Interviewer: The target is a 2OG-Fe dioxygenase family protein from Salmonella enterica: MNMTDEVNIAKYTDMASDLTDKFYITGNVDEAFSNTITRTTAWRNFAKSWFDLQQDGYMADGGTYRSRRYAEFLVDPARQIVEVQPQVPYRQSKALNYLNGDVDRHYLSIAPETISNEAFCHILLECSRILAVKHPETLWRARIFQNRISAQRREPGSPTPEGIHRDGADYVLTILSDRQSVVGGESSMYSADGNTRLSSMLMRDPGDFILLDDRQTMHGVTNIECEKQADTGYRDVMVVMYTAE

The starting nanobody, numbered sequentially, is: QVQLVESGGGLVQPGGSLRLSCAASGFTSDDFDNIVMGWFRQAPGQGLEAVAAIFGNEIIRYYADSVKGRFTISRDNSKNTLYLQMNSLRAEDTAVYYCAAALNFELFYNRNPSYWGQGTLVTVSS

A model of the two together, with the target as the first chain:
Amino acid sequence: MNMTDEVNIAKYTDMASDLTDKFYITGNVDEAFSNTITRTTAWRNFAKSWFDLQQDGYMADGGTYRSRRYAEFLVDPARQIVEVQPQVPYRQSKALNYLNGDVDRHYLSIAPETISNEAFCHILLECSRILAVKHPETLWRARIFQNRISAQRREPGSPTPEGIHRDGADYVLTILSDRQSVVGGESSMYSADGNTRLSSMLMRDPGDFILLDDRQTMHGVTNIECEKQADTGYRDVMVVMYTAE
Amino acid sequence: QVQLVESGGGLVQPGGSLRLSCAASGFTSDDFDNIVMGWFRQAPGQGLEAVAAIFGNEIIRYYADSVKGRFTISRDNSKNTLYLQMNSLRAEDTAVYYCAAALNFELFYNRNPSYWGQGTLVTVSS
């Protein structure tokens, strides 16, 4: 073990302790994962991939402000490998999502260039290292969305149209790839019963993230609106839902 | 020109192990790290089955449900060599195994890779 490995282990241990004690952690990937990945060409290509998402056809409010791509993976933190899964529809129970529960939703796959992208892979694996401190030798199913929420002049976008909710995973990572010309979009984490706000964060910079225990919290995000001087704007996030296999 | 040459096939008893190798040459594309390499197999009278795949970054992998936990795919990019470690072999693993390369995983999974090896026979029999 070299000095870099010892520093990284300490950071993962501290973050895992915070996750255990507070049920959430926040930060930026450049500090938390001990690299400056948001300043790389790989990150720029990762962020550009949000311009090639598919409009979500499963909006109960009839809104056109959400675009998505979806993929599933098995993640093995111990061996540092990720197993891609064939294209599958996304499904939640009715108890978790009263709008679209018990319905197969068919989304476009995350693009091959994005799946092989260094920033994508490192985020997925680095987050799993935090989980591996708490859950050694656990294999994780990662369900991943790329989400773009758009706002138009006088037409806000809703990152969580269902309101305060759970995703039905063990842990949920939300990470900002980019935001442009929007106000709002504040993330809030709540107690398991939804009655007490534990914390909030406005993700501003590329790589800002929230990792939460989805069994011990609920969460939601405020609407976004265009800045006064803009006709359009967007908030781009990747959501990784980890479930133990 | 791209060439894929398999080796390591043979006869083995149920429960045994084999390691297949695929030597790859001729990759000159700047998009090499997006090239997916892997293995198909074809049993007599059956269609092709995608067995396992690995991306150029050596991190992202795929396994068919029929081989999960028993087979391990890997590659050594310094040697341009692809491997398939097959453990706990069963009679139903008997097939010709083909090394293949595709521009992306969807092409690979849908049996449309750009390059194929000649195949190597694996027989699992008492």

Designer: Every structure and effect here comes from a computer prediction of the interface, with nothing measured in a lab.

Interviewer: The first mutant is Leu103→Ala/Glu106→Trp, in the binder's CDR3. What happens?

Designer: Leu103 has no steady contact, and Glu106 only grazes target Ser109. The predicted effect is positive, and this becomes the parent sequence. Trp106 lies against target Ser109 and Pro112 while Ala103 touches nothing, so the broad ring probably helps, although three neighbouring parts of the interface loosen, at binder Ile60, Arg61 and Tyr63.

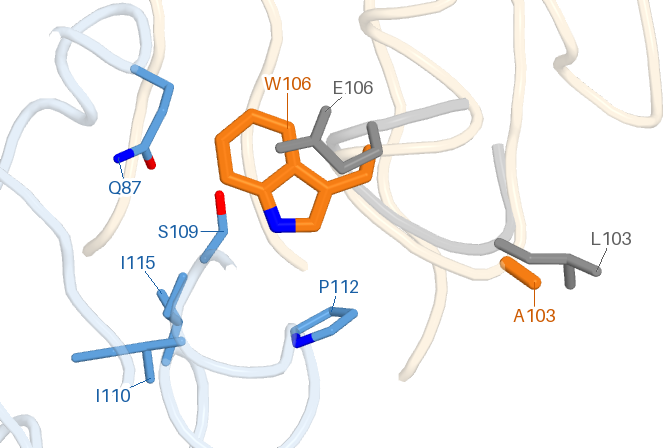
Leu103→Ala/Glu106→Trp near target Ser109 and Pro112, with old side chains gray, new ones orange and target residues blue. The close-ups each come from a single predicted structure, whose polar contacts are dashed; the text counts only contacts that most of the models share.

Interviewer: What about Asn57→Val/Ile60→Leu/Asn104→Asp/Phe105→Thr?

Designer: In CDR2, Asn57 brushes target Ser116 and Cys121, and Ile60 meets Ile115 and Cys121. In CDR3, Asn104 and Phe105 cover target Pro112 and Val84 respectively. The modelled interface deteriorates sharply, leaving no reliable pose. Less nonpolar cover for Val84 may contribute.

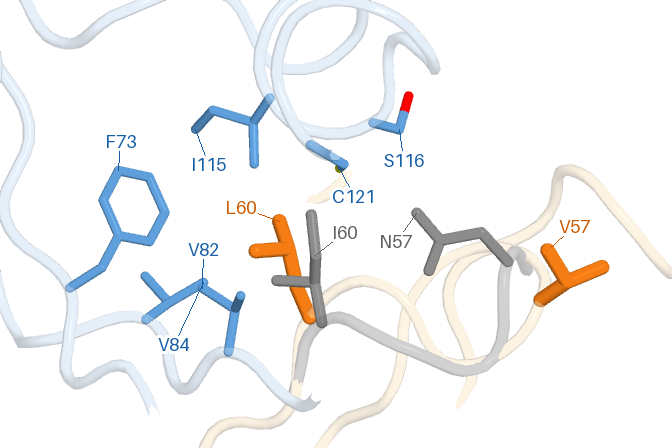
Asn57→Val/Ile60→Leu overlaid on the parent's pose, near target Ile115, Ser116 and Cys121.

Interviewer: And Ile59→Leu/Tyr62→Trp/Trp106→Ile?

Designer: CDR2's Ile59 pairs its backbone with target Val82 and also touches Ile81 and Leu125. Tyr62 rests on target Pro86, and Trp106 on Ser109 and Pro112. The calculation strongly disfavors this mutant and cannot place it confidently. Reshaping several contact points together may spoil the fit.

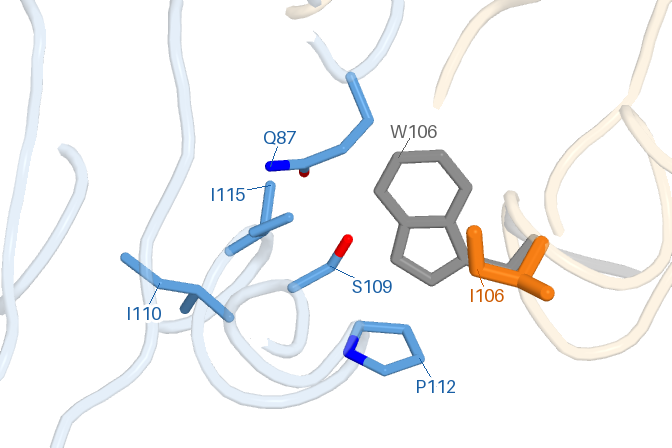
Trp106→Ile overlaid on the parent's pose, near target Ser109 and Pro112.

Interviewer: How does Asn104→Ile/Phe105→Trp/Tyr109→Trp fare?

Designer: These CDR3 residues touch target Pro112, Val84 and, faintly, Pro86. The predicted effect is strongly negative. There is no dependable pose to inspect, but the larger rings might crowd the site.

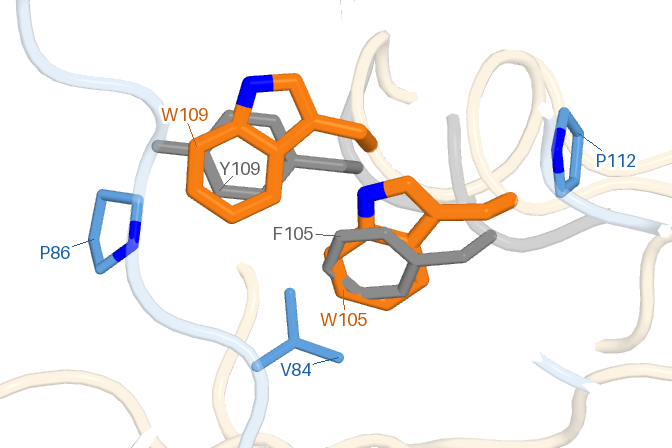
Phe105→Trp/Tyr109→Trp overlaid on the parent's pose, near target Val84 and Pro86.

Interviewer: What comes of Ile60→Thr/Ala103→Leu/Trp106→Glu/Asn110→Gly?

Designer: Ile60 sits against target Ile115 and Cys121, and Trp106 against Ser109 and Pro112; the other two lack steady contacts. The modelled interface deteriorates badly, and the placement becomes uncertain. Polar side chains at 60 and 106 plausibly suit these largely nonpolar patches poorly.

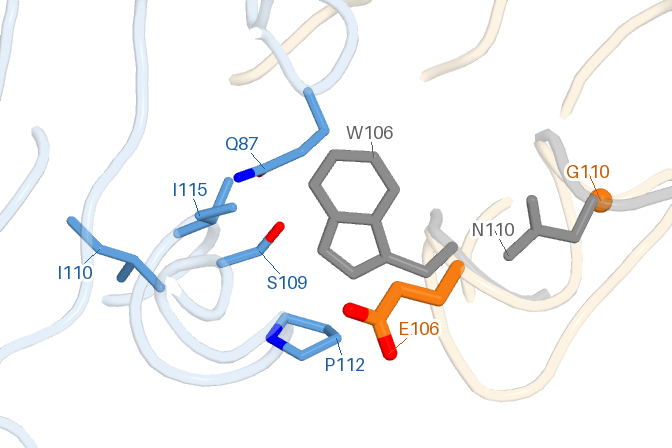
Trp106→Glu/Asn110→Gly, with target Gln87, Ser109 and Pro112.

Interviewer: And Ile60→Val alone?

Designer: Ile60 contacts the target's helical residues Ile115 and Cys121. This substitution is favored by the calculation and joins the parent sequence. Val60 keeps only Ile115, while binder Asn57 gains a hydrogen bond to the backbone of target Ser116. Being one carbon smaller may let the loop settle better.

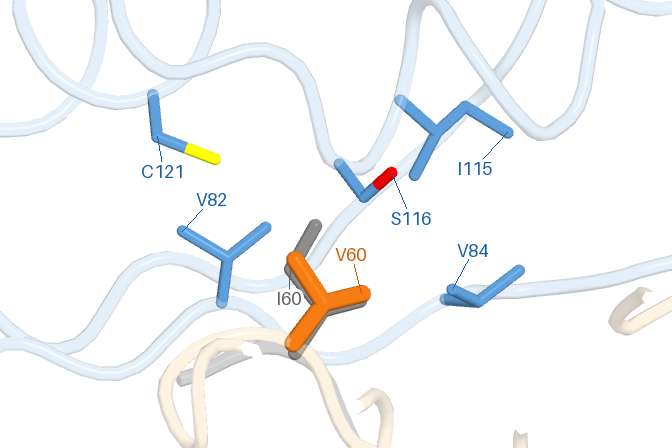
Ile60→Val beside target Ile115, Ser116 and Cys121.

Interviewer: What does Phe55→His/Phe105→Ile/Tyr109→Leu do?

Designer: CDR2's Phe55 covers target Val84, Ile115 and Ser116, and Phe105 shares Val84. Tyr109 touches target Pro86 and hydrogen-bonds to Gln87. The modelled interface improves, and all three are carried forward. His55 keeps Ser116, Ile105 keeps Val84, and Leu109 only skims Val84. Binder Ile59 trades target Ile81 for Cys121, while Trp106 gains target Val84 and a hydrogen bond to the Ile110 backbone. The smaller side chains may together make room for the tryptophan.

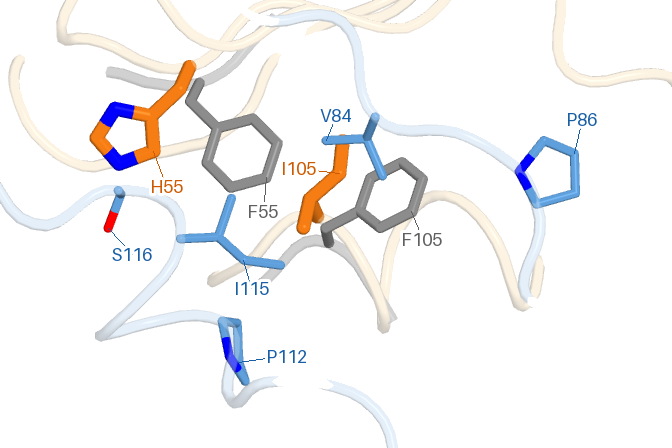
Phe55→His/Phe105→Ile near target Val84, Ile115 and Ser116.

Interviewer: What about the reversal Ile105→Phe?

Designer: Ile105 rests on target Val84. The predicted effect is negative, so isoleucine stays. Phenylalanine also reaches Val84, and binder His55 even gains a hydrogen bond to target Ser116, so the contacts don't explain the preference.

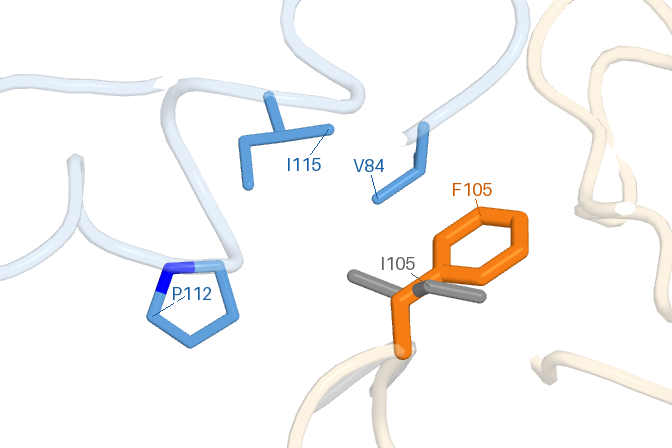
Ile105→Phe beside target Val84.

Interviewer: And Ala103→Lys/Ile105→Phe/Trp106→Leu/Leu107→Asp?

Designer: Ala103 and Leu107 have no steady partners. Ile105 touches target Val84, and Trp106 spans Val84, Ser109, Pro112 and Ile115 while bonding to Ile110. This mutant is disfavored by the calculation. Phe105 retains Val84 and the new charges find no partners, but Leu106 keeps only Pro112. Losing the ring's reach and hydrogen bond probably contributes.

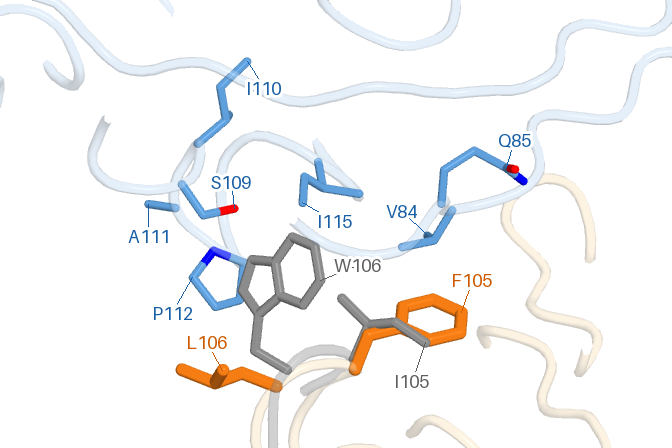
Ile105→Phe/Trp106→Leu near target Val84, Ile110 and Pro112.

Interviewer: How about Ile59→Phe/Tyr62→Glu, in CDR2?

Designer: Ile59 pairs with target Val82 and nestles against Cys121 and Leu125, while Tyr62 now just brushes target Glu83 and Val84. The modelled interface deteriorates severely, with no trustworthy pose. Phenylalanine might disturb the strand pairing, or glutamate might repel Glu83.

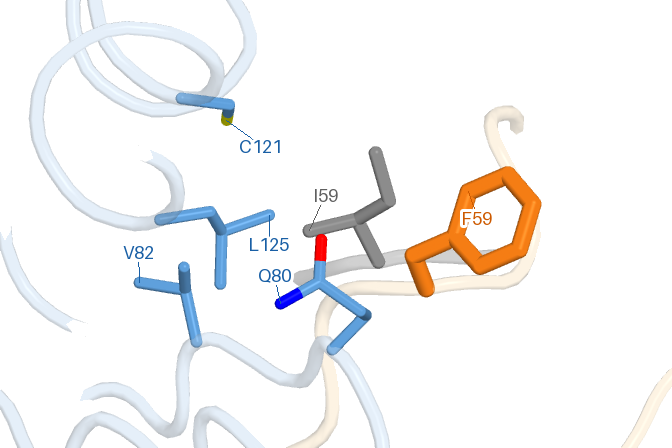
Ile59→Phe overlaid on the parent's pose, near target Val82, Cys121 and Leu125.

Interviewer: What happens with Phe32→Asp/Gly56→Trp/Leu107→Ser/Arg111→Ser?

Designer: These positions span all three CDRs, and none steadily touches the target. The predicted effect is positive, giving a new parent sequence. The replacements make no steady contacts either, but CDR1's Asn34 now meets target Glu113 and hydrogen-bonds to Ser116. The benefit seems indirect, perhaps through loop shape, and no single substitution can be credited.

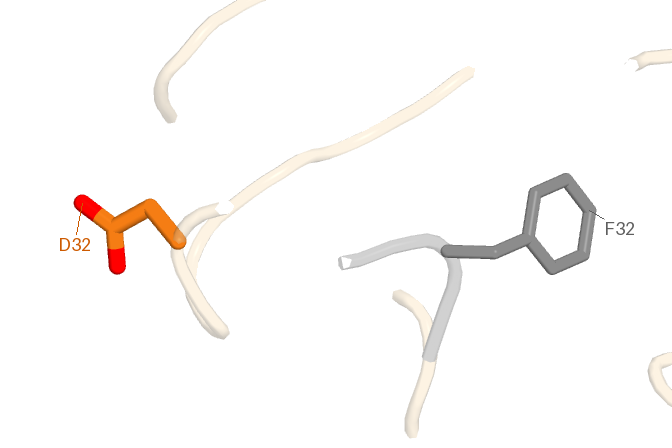
Phe32→Asp, with the old binder overlaid on the new pose and no target residue close enough to draw.

Interviewer: And Thr28→Pro/Asn34→Ser/Val60→Thr/Leu109→Tyr?

Designer: CDR1's Thr28 has no steady contact, and Asn34 holds target Glu113 and Ser116. Val60 touches target Ile115, and Leu109 grazes Val84 and Gln85. The calculation heavily disfavors the mutant, and its position is unresolved. Serine may be too short to replace Asn34, and threonine would put a hydroxyl beside nonpolar Ile115.

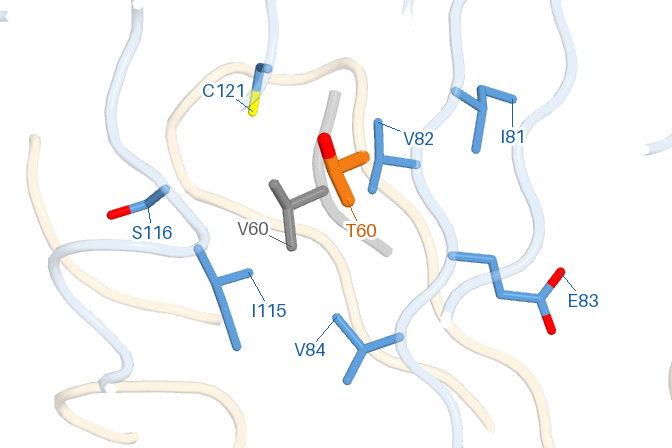
Val60→Thr overlaid on the parent's pose, near target Val82 and Ile115.

Interviewer: What about Arg61→Gln/Trp106→Tyr?

Designer: CDR2's Arg61 lies along target Ile81 and pairs its backbone with Val82 and Val84. Trp106 covers the patch around target Pro112 and bonds to Ile110. The predicted effect is negative and large, and no convincing pose emerges. Glutamine could still make the backbone bonds, so lost side-chain packing at either position seems a likelier cause.

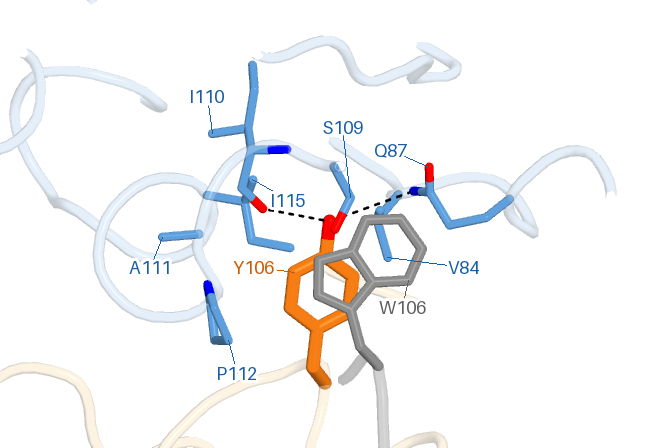
Trp106→Tyr near target Val84, Ile110 and Pro112.

Interviewer: How does Asn34→Gly/His55→Phe/Val60→Leu/Trp106→Glu fare?

Designer: Asn34 engages target Glu113 and Ser116, His55 meets Ser116, Val60 meets Ile115, and Trp106 covers the Pro112 patch. The modelled interface deteriorates greatly. Phe55 keeps Ser116, and Leu60 reaches widely, to target Phe73, Val82, Val84, Ile115 and Ser116. However, Gly34 loses contact, Glu106 hardly reaches Pro112, and binder Tyr62 and Ile105 release target Pro86 and Val84. The extra packing at 60 apparently cannot offset those losses, and might contribute to them.

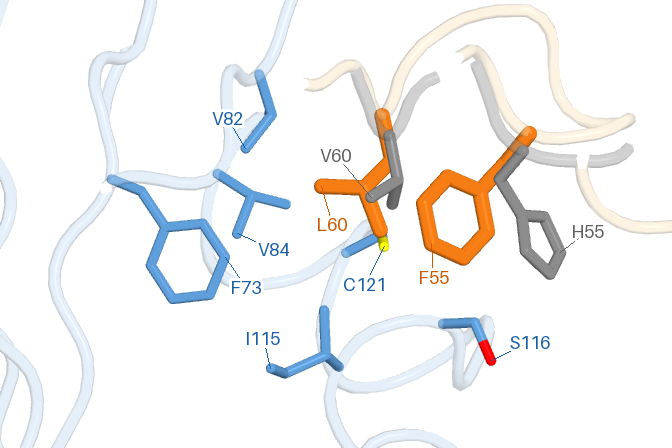
His55→Phe/Val60→Leu near target Phe73, Val82, Ile115 and Ser116.

Interviewer: And Val60→Thr/Trp106→Glu/Ser111→Tyr?

Designer: Val60 and Trp106 share target Ile115, with the tryptophan extending across Val84, Ser109 and Pro112. Binder Ser111 has no steady contact. This mutant is strongly disfavored by the calculation and cannot be reliably placed. Again, polar groups probably make poor replacements for nonpolar packing.

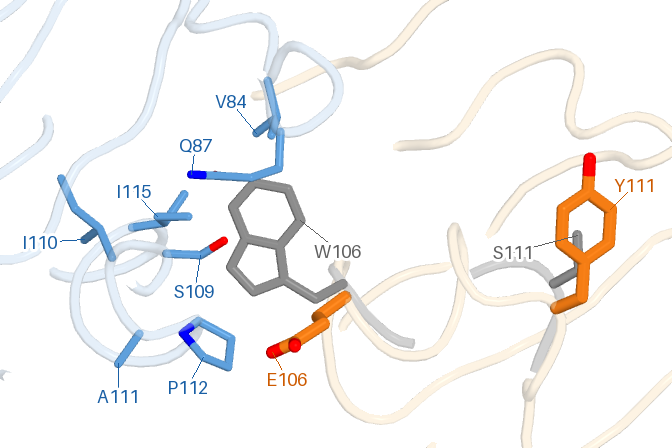
Trp106→Glu/Ser111→Tyr overlaid on the parent's pose, near target Val84, Pro112 and Ile115.

Interviewer: Which design comes out best overall?

Designer: The parent sequence that took in Phe32→Asp/Gly56→Trp/Leu107→Ser/Arg111→Ser has a confident predicted interface, far better than the starting one: QVQLVESGGGLVQPGGSLRLSCAASGFTSDDDDNIVMGWFRQAPGQGLEAVAAIHWNEIVRYYADSVKGRFTISRDNSKNTLYLQMNSLRAEDTAVYYCAAAANIWSFLNSNPSYWGQGTLVTVSS

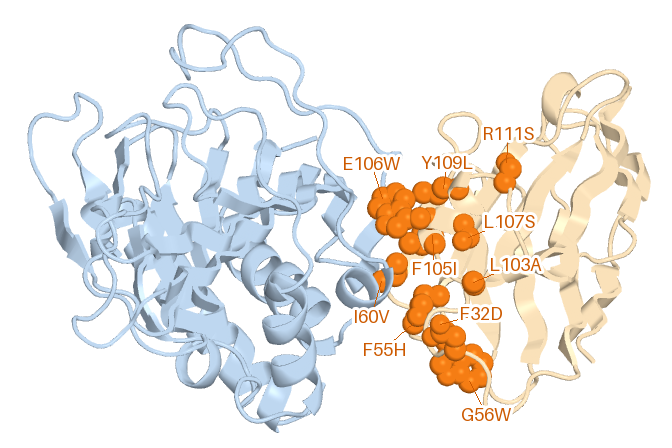
The whole final complex, with the target pale blue, the binder pale orange and side chains that differ from the start as orange spheres.

Interviewer: So what does this target want from a binder?

Designer: The predictions favor a CDR2 whose backbone, at Ile59 and Arg61, pairs with the target strand at Val82 and Val84. Beside it they favor compact, branched nonpolar side chains: valine over isoleucine at 60, against target Ile115, and isoleucine over phenylalanine at 105, against target Val84. Only those two preferences rest on single substitutions.

They also favor designs with Trp106, whose ring spans target Val84, Ser109, Pro112 and Ile115 and bonds to the Ile110 backbone. Around this core, binder Asn34 and His55 meet target Ser116, Tyr62 and Asn104 cover target Pro86 and Pro112, and framework Lys68 forms a salt bridge with target Glu83.

The predictions argue against replacing Trp106, putting threonine or leucine at 60, or changing Ile59, although each of those changes comes with other substitutions that may share the blame.